Scientist: What is the target, and where does the binder sit on it?

Colleague: It is an Fe2OG dioxygenase domain-containing protein from Oceanospirillaceae, a family of enzymes that typically use iron and 2-oxoglutarate to oxidize their substrates. The sequence may be one domain of a larger protein.

Target sequence: MTDSLLTKEQIQPPDYWLKNDFIAEHDAHAFFTQLLTQLPWRQDKIKMFGKEVEIPRLQVFMGDSGVEYTYSNLTLNTHPWHPTVLEIRNRIQALTGSTFNAALLNYYRNGQDSMGWHQDNEPELGDAPIIASVSLGASRPFMLRHLTDKQRKEQLILNNGSLLWMGPKLQAQWQHSLPKRPTSQSARINLTFRQVLTQKT

The site mixes characters. Ile46, Met48, Phe49, Val53 and Ile55 offer greasy surface, Arg145 and Lys150 are positive, Asp127 and Glu122 are negative, and Gln119, Asn121 and Gln175 are polar. Leu147 and Thr148 form another edge.

Scientist: And the binder is a nanobody, numbered sequentially along its chain. Here is the starting design, the first incumbent.

Starting sequence: EVQLVESGGGLVQPGGSLRLSCTASGMGFFSYIMGWYRQAPGNQRELAATILSNGRTYYADSVKGRFTISRDKNTVYLQMNSLKPEDTAVYYCHLELQPKGVESLDYWGQGTQVTVSS

Colleague: Its CDR3 does most of the work: Glu96 pairs with Arg145 and Lys150, and Lys100 reaches Glu122. CDR1 and CDR2 add contacts around Asn121, Asp127 and Leu147. All of these structures and rankings come from computation; nobody has measured them.

Scientist: The first mutant combines F30L in CDR1, R56H in CDR2, and K100Q and G101V in CDR3. How does it compare?

Colleague: Predicted affinity decreases, so the incumbent stays. Arg56 had a salt bridge with the target's Asp127, and His56 has no steady contact. Gln100 loses Lys100's salt bridge with Glu122, keeping only a hydrogen bond there. Leu30 drops Ser72 but keeps Met48, while Val101 packs on Ile46, Ile55 and Pro56. Lost charge pairing may outweigh that greasy gain, but the substitutions aren't separated.

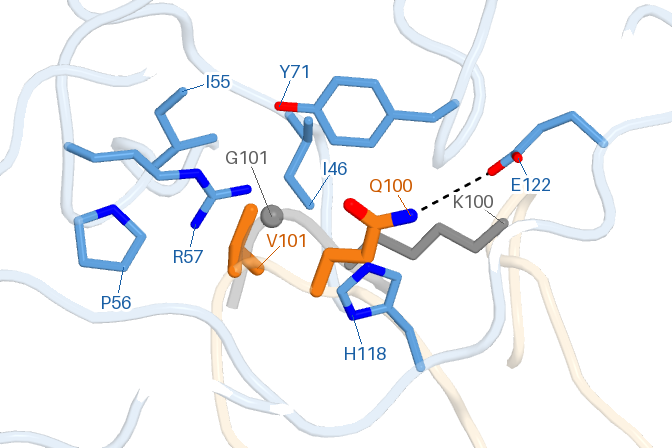
K100Q and G101V, with the old side chains in gray, the new ones in orange and target residues including Arg57, Tyr71, Glu122 and Ile55 in blue. In every panel, a dashed line is a polar contact in that particular model; only those that persist from model to model count as bonds in the text.

Scientist: Next, I33L in CDR1 with E96D in CDR3, both conservative in chemistry?

Colleague: This pair is computed to be favorable and becomes the incumbent. Leu33 still packs on the target's Leu147. Asp96 keeps the salt bridge with Lys150 and the hydrogen bond to Gln175, but gives up Arg145. Elsewhere, Tyr37 gains a hydrogen bond to the backbone of Thr148, and Gln98 one to Gln119. The shorter acid may simply suit the pocket better, though the pair can't say which substitution helps.

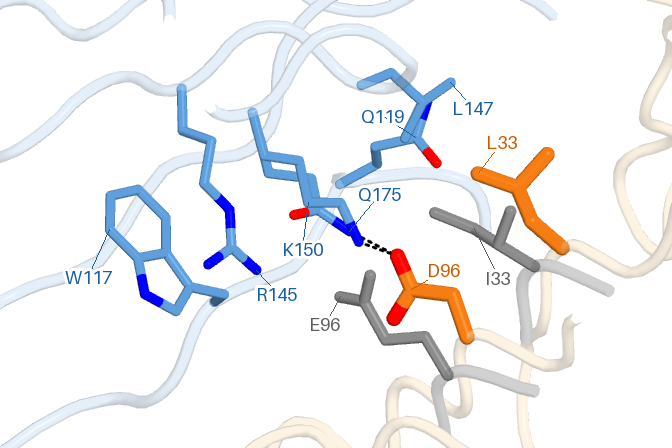
E96D and I33L beside target residues Arg145, Lys150, Gln175 and Leu147.

Scientist: Now S31G in CDR1, with K100Q, V102I and S104R in CDR3?

Colleague: It is much less likely to bind, by the model, and isn't carried forward. In the incumbent, Ser31 hydrogen-bonds to Asn121, Lys100 pairs with Glu122, Val102 packs on Ile46 and Met48, and Ser104 rests on Trp117. The mutant has no reliable predicted placement, so its contacts can't explain the drop.

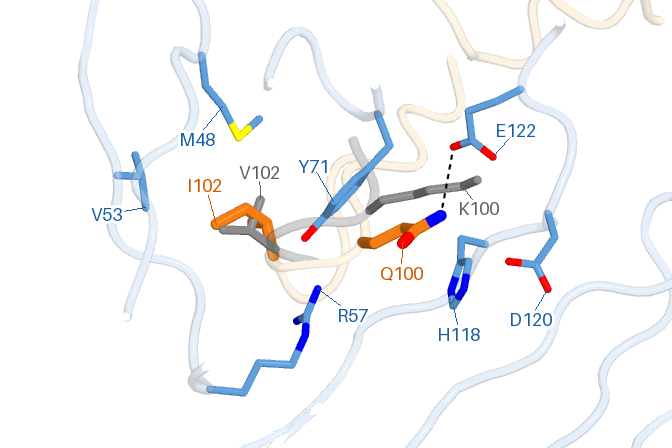
K100Q and V102I, with target residues Met48, Val53, Tyr71 and Glu122 among those drawn.

Scientist: L33F in CDR1 and G101D in CDR3?

Colleague: The predicted effect is strongly negative, and the incumbent stands. Leu33 was packing on Leu147, and Gly101's backbone was hydrogen-bonding to Arg57. Again the predicted complex is too uncertain to read. An acid at 101 might be unwelcome near the target's Glu54, but that is only an inference.

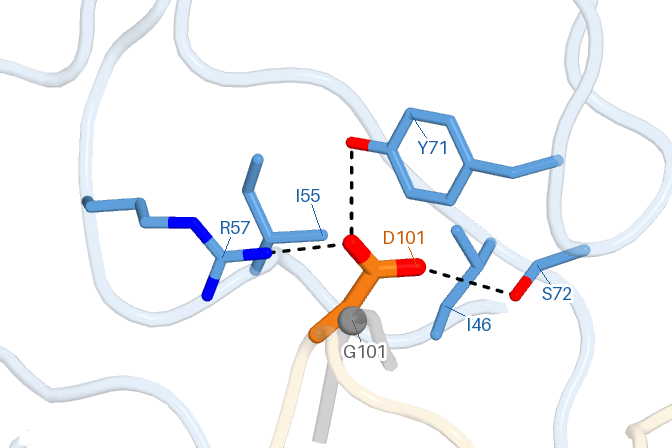
G101D near target residues Ile46, Ile55, Arg57, Tyr71 and Ser72.

Scientist: G26F, at the start of CDR1, and P99S in CDR3?

Colleague: Predicted affinity increases, and this mutant is the new incumbent. Gly26 only grazed the target's Phe49, whereas Phe26 packs on it, aromatic against aromatic. Pro99 gives up its packing on Met48 and its backbone hydrogen bond to Ser72; Ser99 makes only light contact with Ile46, Gly116 and Trp117. Asp96 also regains Arg145. The added aromatic surface plausibly helps, but the two substitutions arrive together.

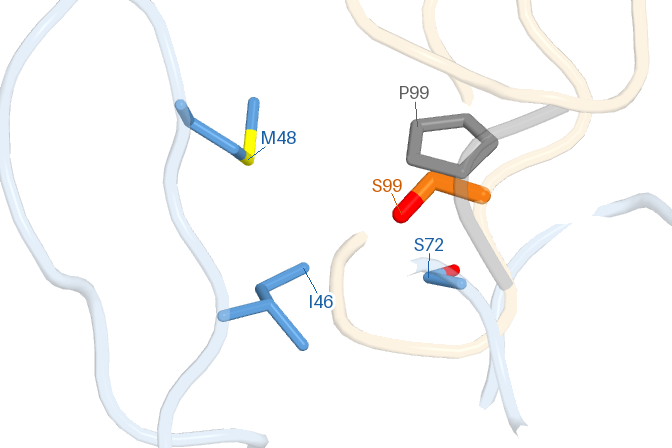
P99S beside target residues Ile46, Met48 and Ser72.

Scientist: S31N in CDR1 with S53R in CDR2?

Colleague: This one is computed to be unfavorable, so nothing changes hands. Asn31 keeps Ser31's hydrogen bond to Asn121, and position 53 has no steady contact before or after. The losses lie elsewhere: Arg56 to Asp127, and Gln98 to Gln175. Why these substitutions would cause them isn't clear from the contacts.

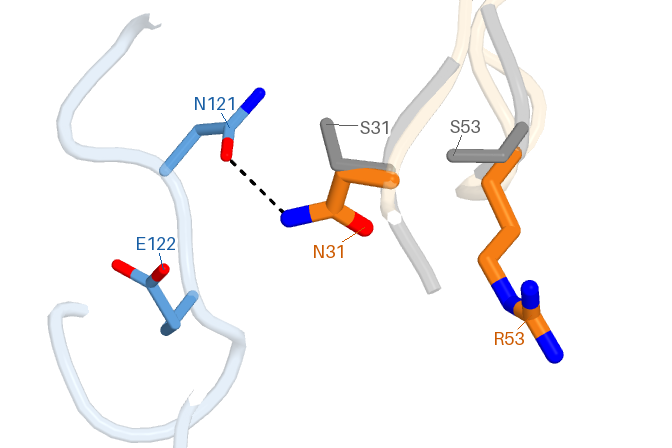
S31N and S53R near target residues Asn121 and Glu122.

Scientist: F29L in CDR1 and S104T in CDR3?

Colleague: Predicted affinity is essentially unchanged, and the incumbent is kept. Leu29 packs on Asn73, where Phe29 had no steady contact. Ser104 hydrogen-bonded to Trp117, side chain and backbone; Thr104 only packs on it. Salt bridges from Lys100 to Asp120 and Glu103 to Lys180 also vanish. Small gains and losses may roughly cancel.

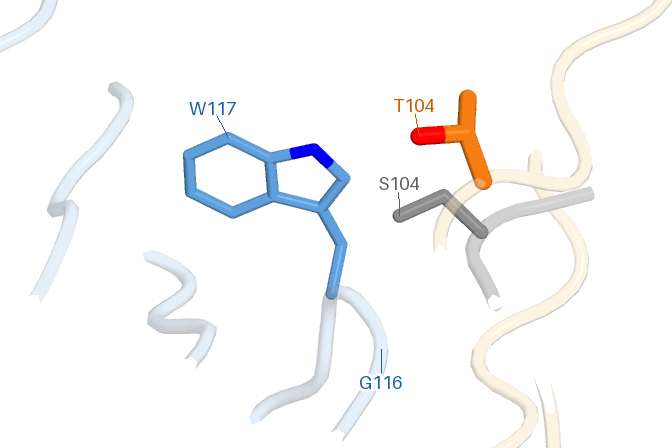
S104T beside target residues Gly116 and Trp117.

Scientist: R56W in CDR2 with S99H in CDR3?

Colleague: By the model, this mutant is far less likely to bind, and it is dropped. Arg56 had its salt bridge with Asp127, which tryptophan, being uncharged, cannot make. Ser99 had only light contacts for histidine to replace. No dependable complex is predicted, so the new contacts stay unknown.

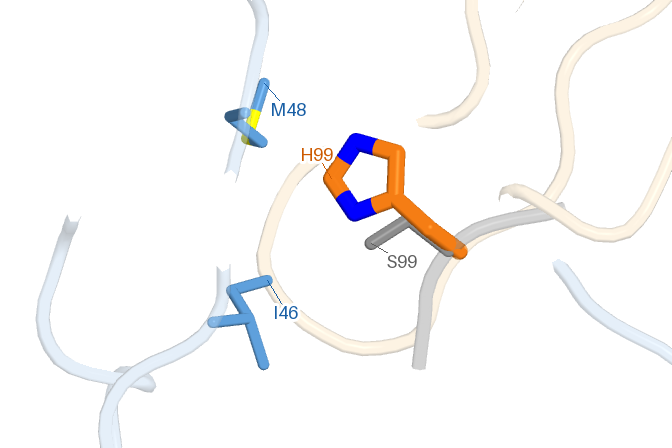
S99H near target residues Ile46 and Met48.

Scientist: L33T in CDR1 and V102E in CDR3?

Colleague: The predicted effect is negative, and large; the incumbent remains. Thr33 still packs on Leu147. Val102 had packed on Met48, while Glu102 turns to Pro56 and Lys180, forming a salt bridge with that lysine. Even so, Gln98 loses Gln175 and Glu103 loses Lys180. A charge probably fits poorly in the greasy spot valine filled.

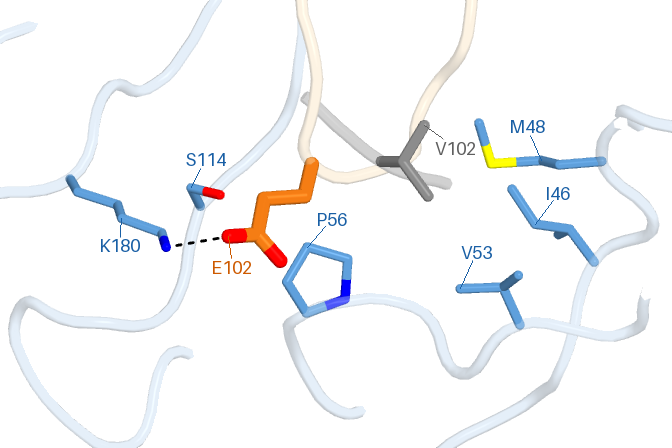
V102E with target residues Met48, Val53, Pro56 and Lys180 among those drawn.

Scientist: L33A in CDR1 with E103D in CDR3?

Colleague: Predicted affinity decreases, so the incumbent carries on. Ala33 only grazes Leu147, which leucine packed on, and Asp103 loses Glu103's salt bridge with Lys180. Both new side chains are smaller, which may leave them short of their partners. Gln98 also loses Gln175.

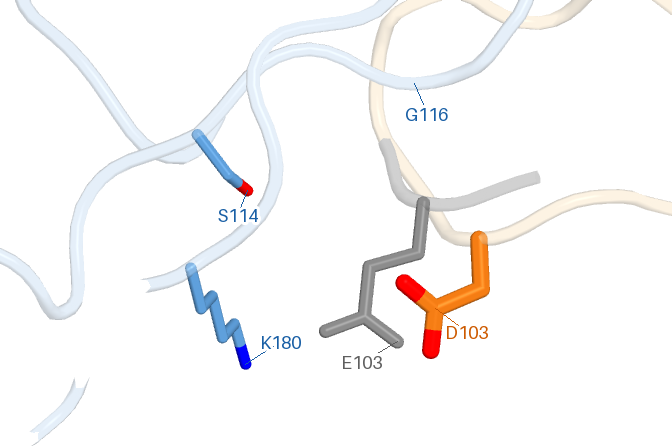
E103D near target residues Ser114, Gly116 and Lys180.

Scientist: F29L again, this time with D96G in CDR3?

Colleague: It is less likely to bind, by the model, and is set aside. Asp96 held salt bridges with Arg145 and Lys150 and a hydrogen bond to Gln175; Gly96 holds nothing steady. Leu29 again packs on Asn73. Since F29L was also in a neutral mutant, suspicion leans toward the missing acid, without proof.

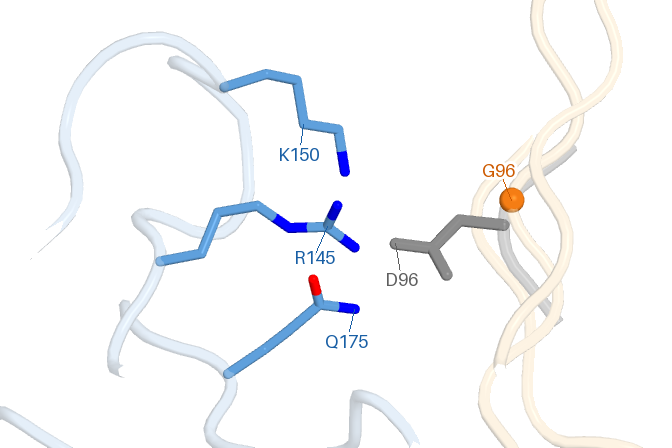
D96G beside target residues Arg145, Lys150 and Gln175.

Scientist: F26G, which restores the original glycine in CDR1, plus S31N?

Colleague: That is computed to be unfavorable, and Phe26 stays in the incumbent. Gly26 falls back to grazing Phe49. Asn31 keeps the hydrogen bond to Asn121 and packs on it too. Losing the aromatic contact fits the result, but S31N could share the blame.

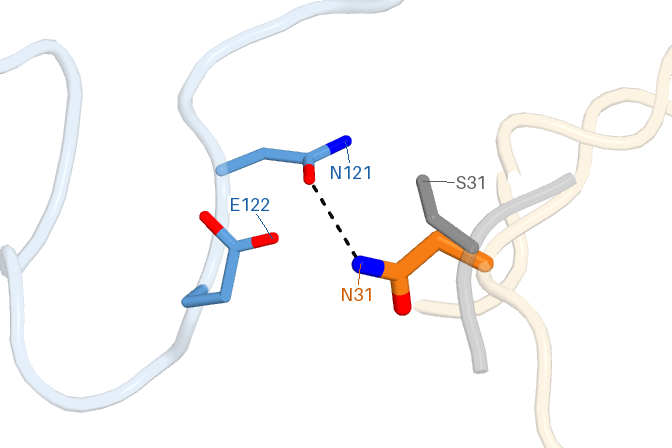
S31N near target residues Asn121 and Glu122.

Scientist: Q98V and V102N, both in CDR3?

Colleague: Predicted affinity drops sharply, and the incumbent holds. Gln98 packed on His118 and Gln119 and hydrogen-bonded to Gln119 and Gln175. Val98 keeps only His118, as its side chain cannot hydrogen-bond. Asn102 retains valine's packing on Met48 and its backbone-to-backbone bond with Gly116, though a polar group there may still cost something.

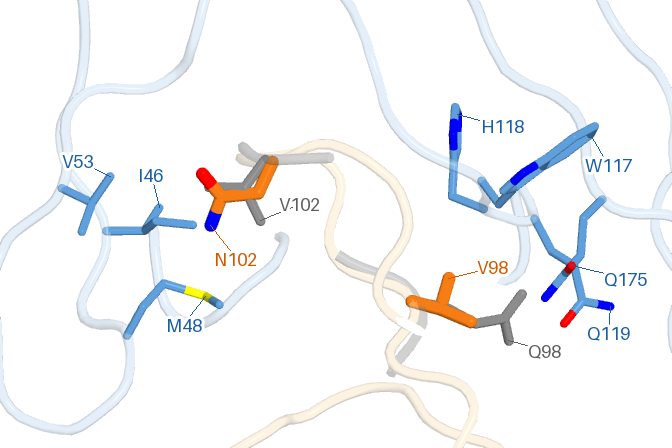
Q98V and V102N, with target residues Met48, His118, Gln119 and Gln175 among those drawn.

Scientist: S31N in CDR1, with H94W, E103L and Y107D in CDR3?

Colleague: The model puts this mutant far behind, so it goes no further. Trp94 packs on Lys150, which His94 merely grazed, and Leu103 trades the Lys180 salt bridge for packing on Met48. Asp107 loses tyrosine's light touch on Phe49, and Asn31 keeps Asn121. Gln98 loses Gln175 again. The contacts don't account for so large a fall.

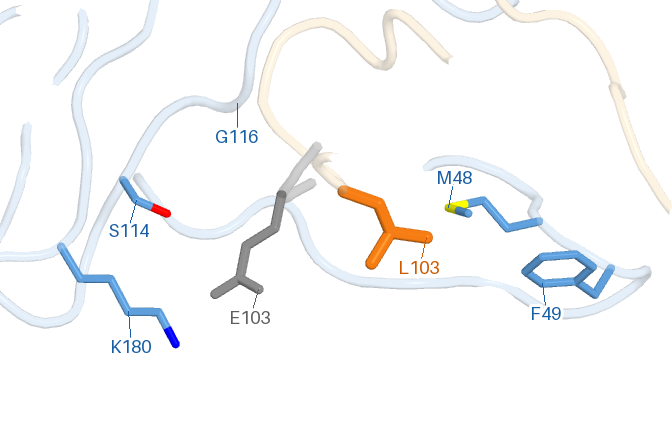
E103L with target residues Met48, Phe49 and Lys180 among those drawn.

Scientist: R56N in CDR2 and D106T in CDR3?

Colleague: No real change in predicted affinity, so the incumbent is retained. Arg56 gives up its salt bridge with Asp127, and Asp106 its own with Arg145; neither replacement makes steady contact. Perhaps these charge pairs contribute little on balance.

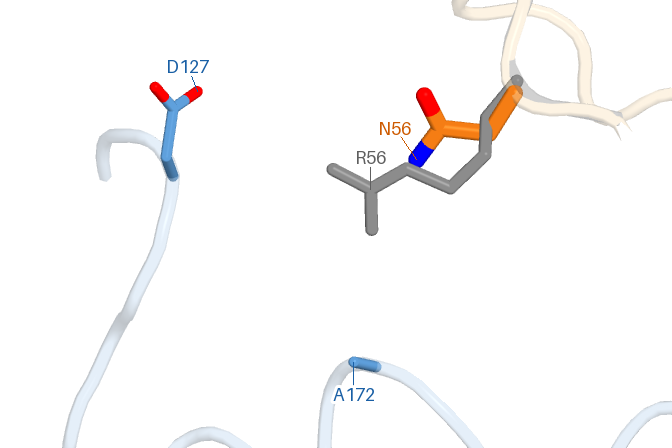
R56N near target residues Asp127 and Ala172.

Scientist: S31N, R56N and Y58N, with K100P in CDR3?

Colleague: The predicted effect is negative, and the incumbent stays put. Tyr58 packed on Leu147 and Thr148, while the smaller Asn58 only brushes Thr148. Pro100 keeps the backbone hydrogen bond to Arg57 but loses lysine's salt bridges with Asp120 and Glu122. Asn56 again lacks Asp127. Lost tyrosine packing may matter, but nothing here isolates it.

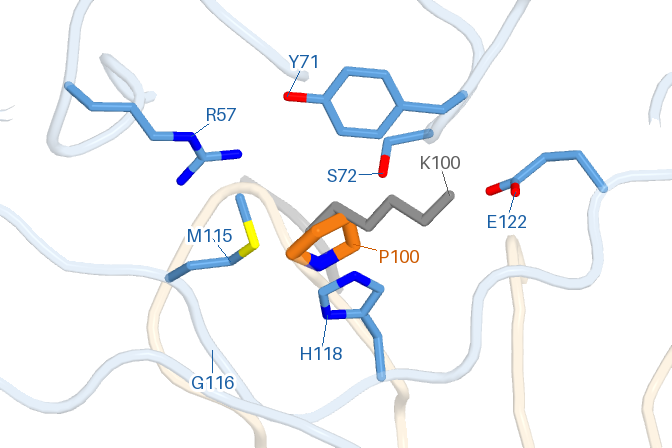
K100P with target residues Arg57, Tyr71, Met115 and Glu122 among those drawn.

Scientist: L52V in CDR2, with H94Y, K100T and G101N in CDR3?

Colleague: This mutant is more likely to bind, by the model, and replaces the incumbent. Thr100 loses lysine's salt bridges but also its closeness to the like-charged Arg194, and it hydrogen-bonds to Arg57 and Ser72. Asn101 packs on Ile46, Met48, Ile55 and Pro56 and hydrogen-bonds to the backbone of Glu54, where glycine only grazed. Positions 52 and 94 still touch lightly. Small polar side chains seem to suit this stretch.

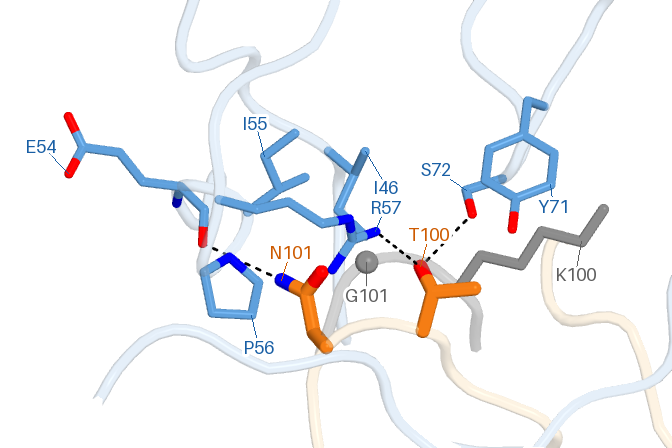
K100T and G101N beside target residues Glu54, Ile55, Arg57 and Ser72.

Scientist: So where does the design end up?

Colleague: That last mutant is the overall best, predicted to be far better than the start.

Final sequence: EVQLVESGGGLVQPGGSLRLSCTASFMGFFSYLMGWYRQAPGNQRELAATIVSNGRTYYADSVKGRFTISRDKNTVYLQMNSLKPEDTAVYYCYLDLQSTNVESLDYWGQGTQVTVSS

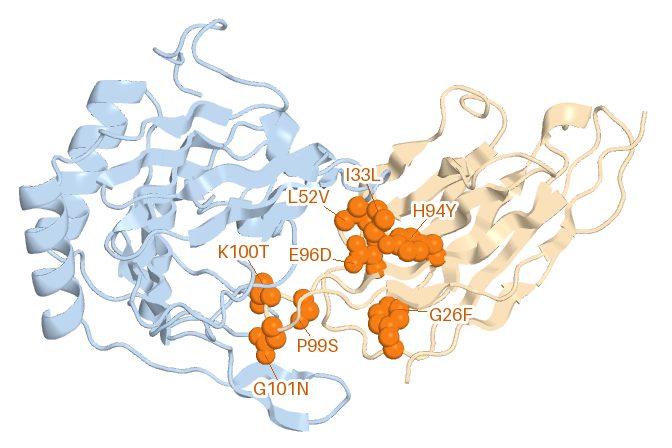
The whole final complex, with the target in pale blue, the binder in pale orange and the side chains that differ from the start as orange spheres.

Scientist: What does this target want from a binder?

Colleague: The predictions favor an acid at 96, facing Arg145 and Lys150; aspartate is in the best design, and glycine appears only in a weaker mutant. They favor glutamine at 98, for Gln119 and Gln175. At 102 they favor valine against Met48: isoleucine, asparagine and glutamate all appear in mutants that fall far behind.

Scientist: And the tip of CDR3?

Colleague: Threonine at 100 and asparagine at 101 do best, together. Glutamine or proline at 100, and valine or aspartate at 101, all sit in losing mutants.

Scientist: The other loops?

Colleague: Phenylalanine at 26 suits Phe49, and leucine at 33 suits Leu147; phenylalanine, threonine and alanine at 33 all come with losses. Tyr58 is worth keeping for Leu147 and Thr148. Serine at 31 looks safer than asparagine, which keeps the Asn121 bond yet never features in a gain.

Scientist: What should be avoided?

Colleague: Chasing every salt bridge. Arg56 to Asp127 can go without a predicted penalty when D106T comes along, and the best design lacks the one from Glu103 to Lys180. Most substitutions were tried in company, so these are leanings, not rules.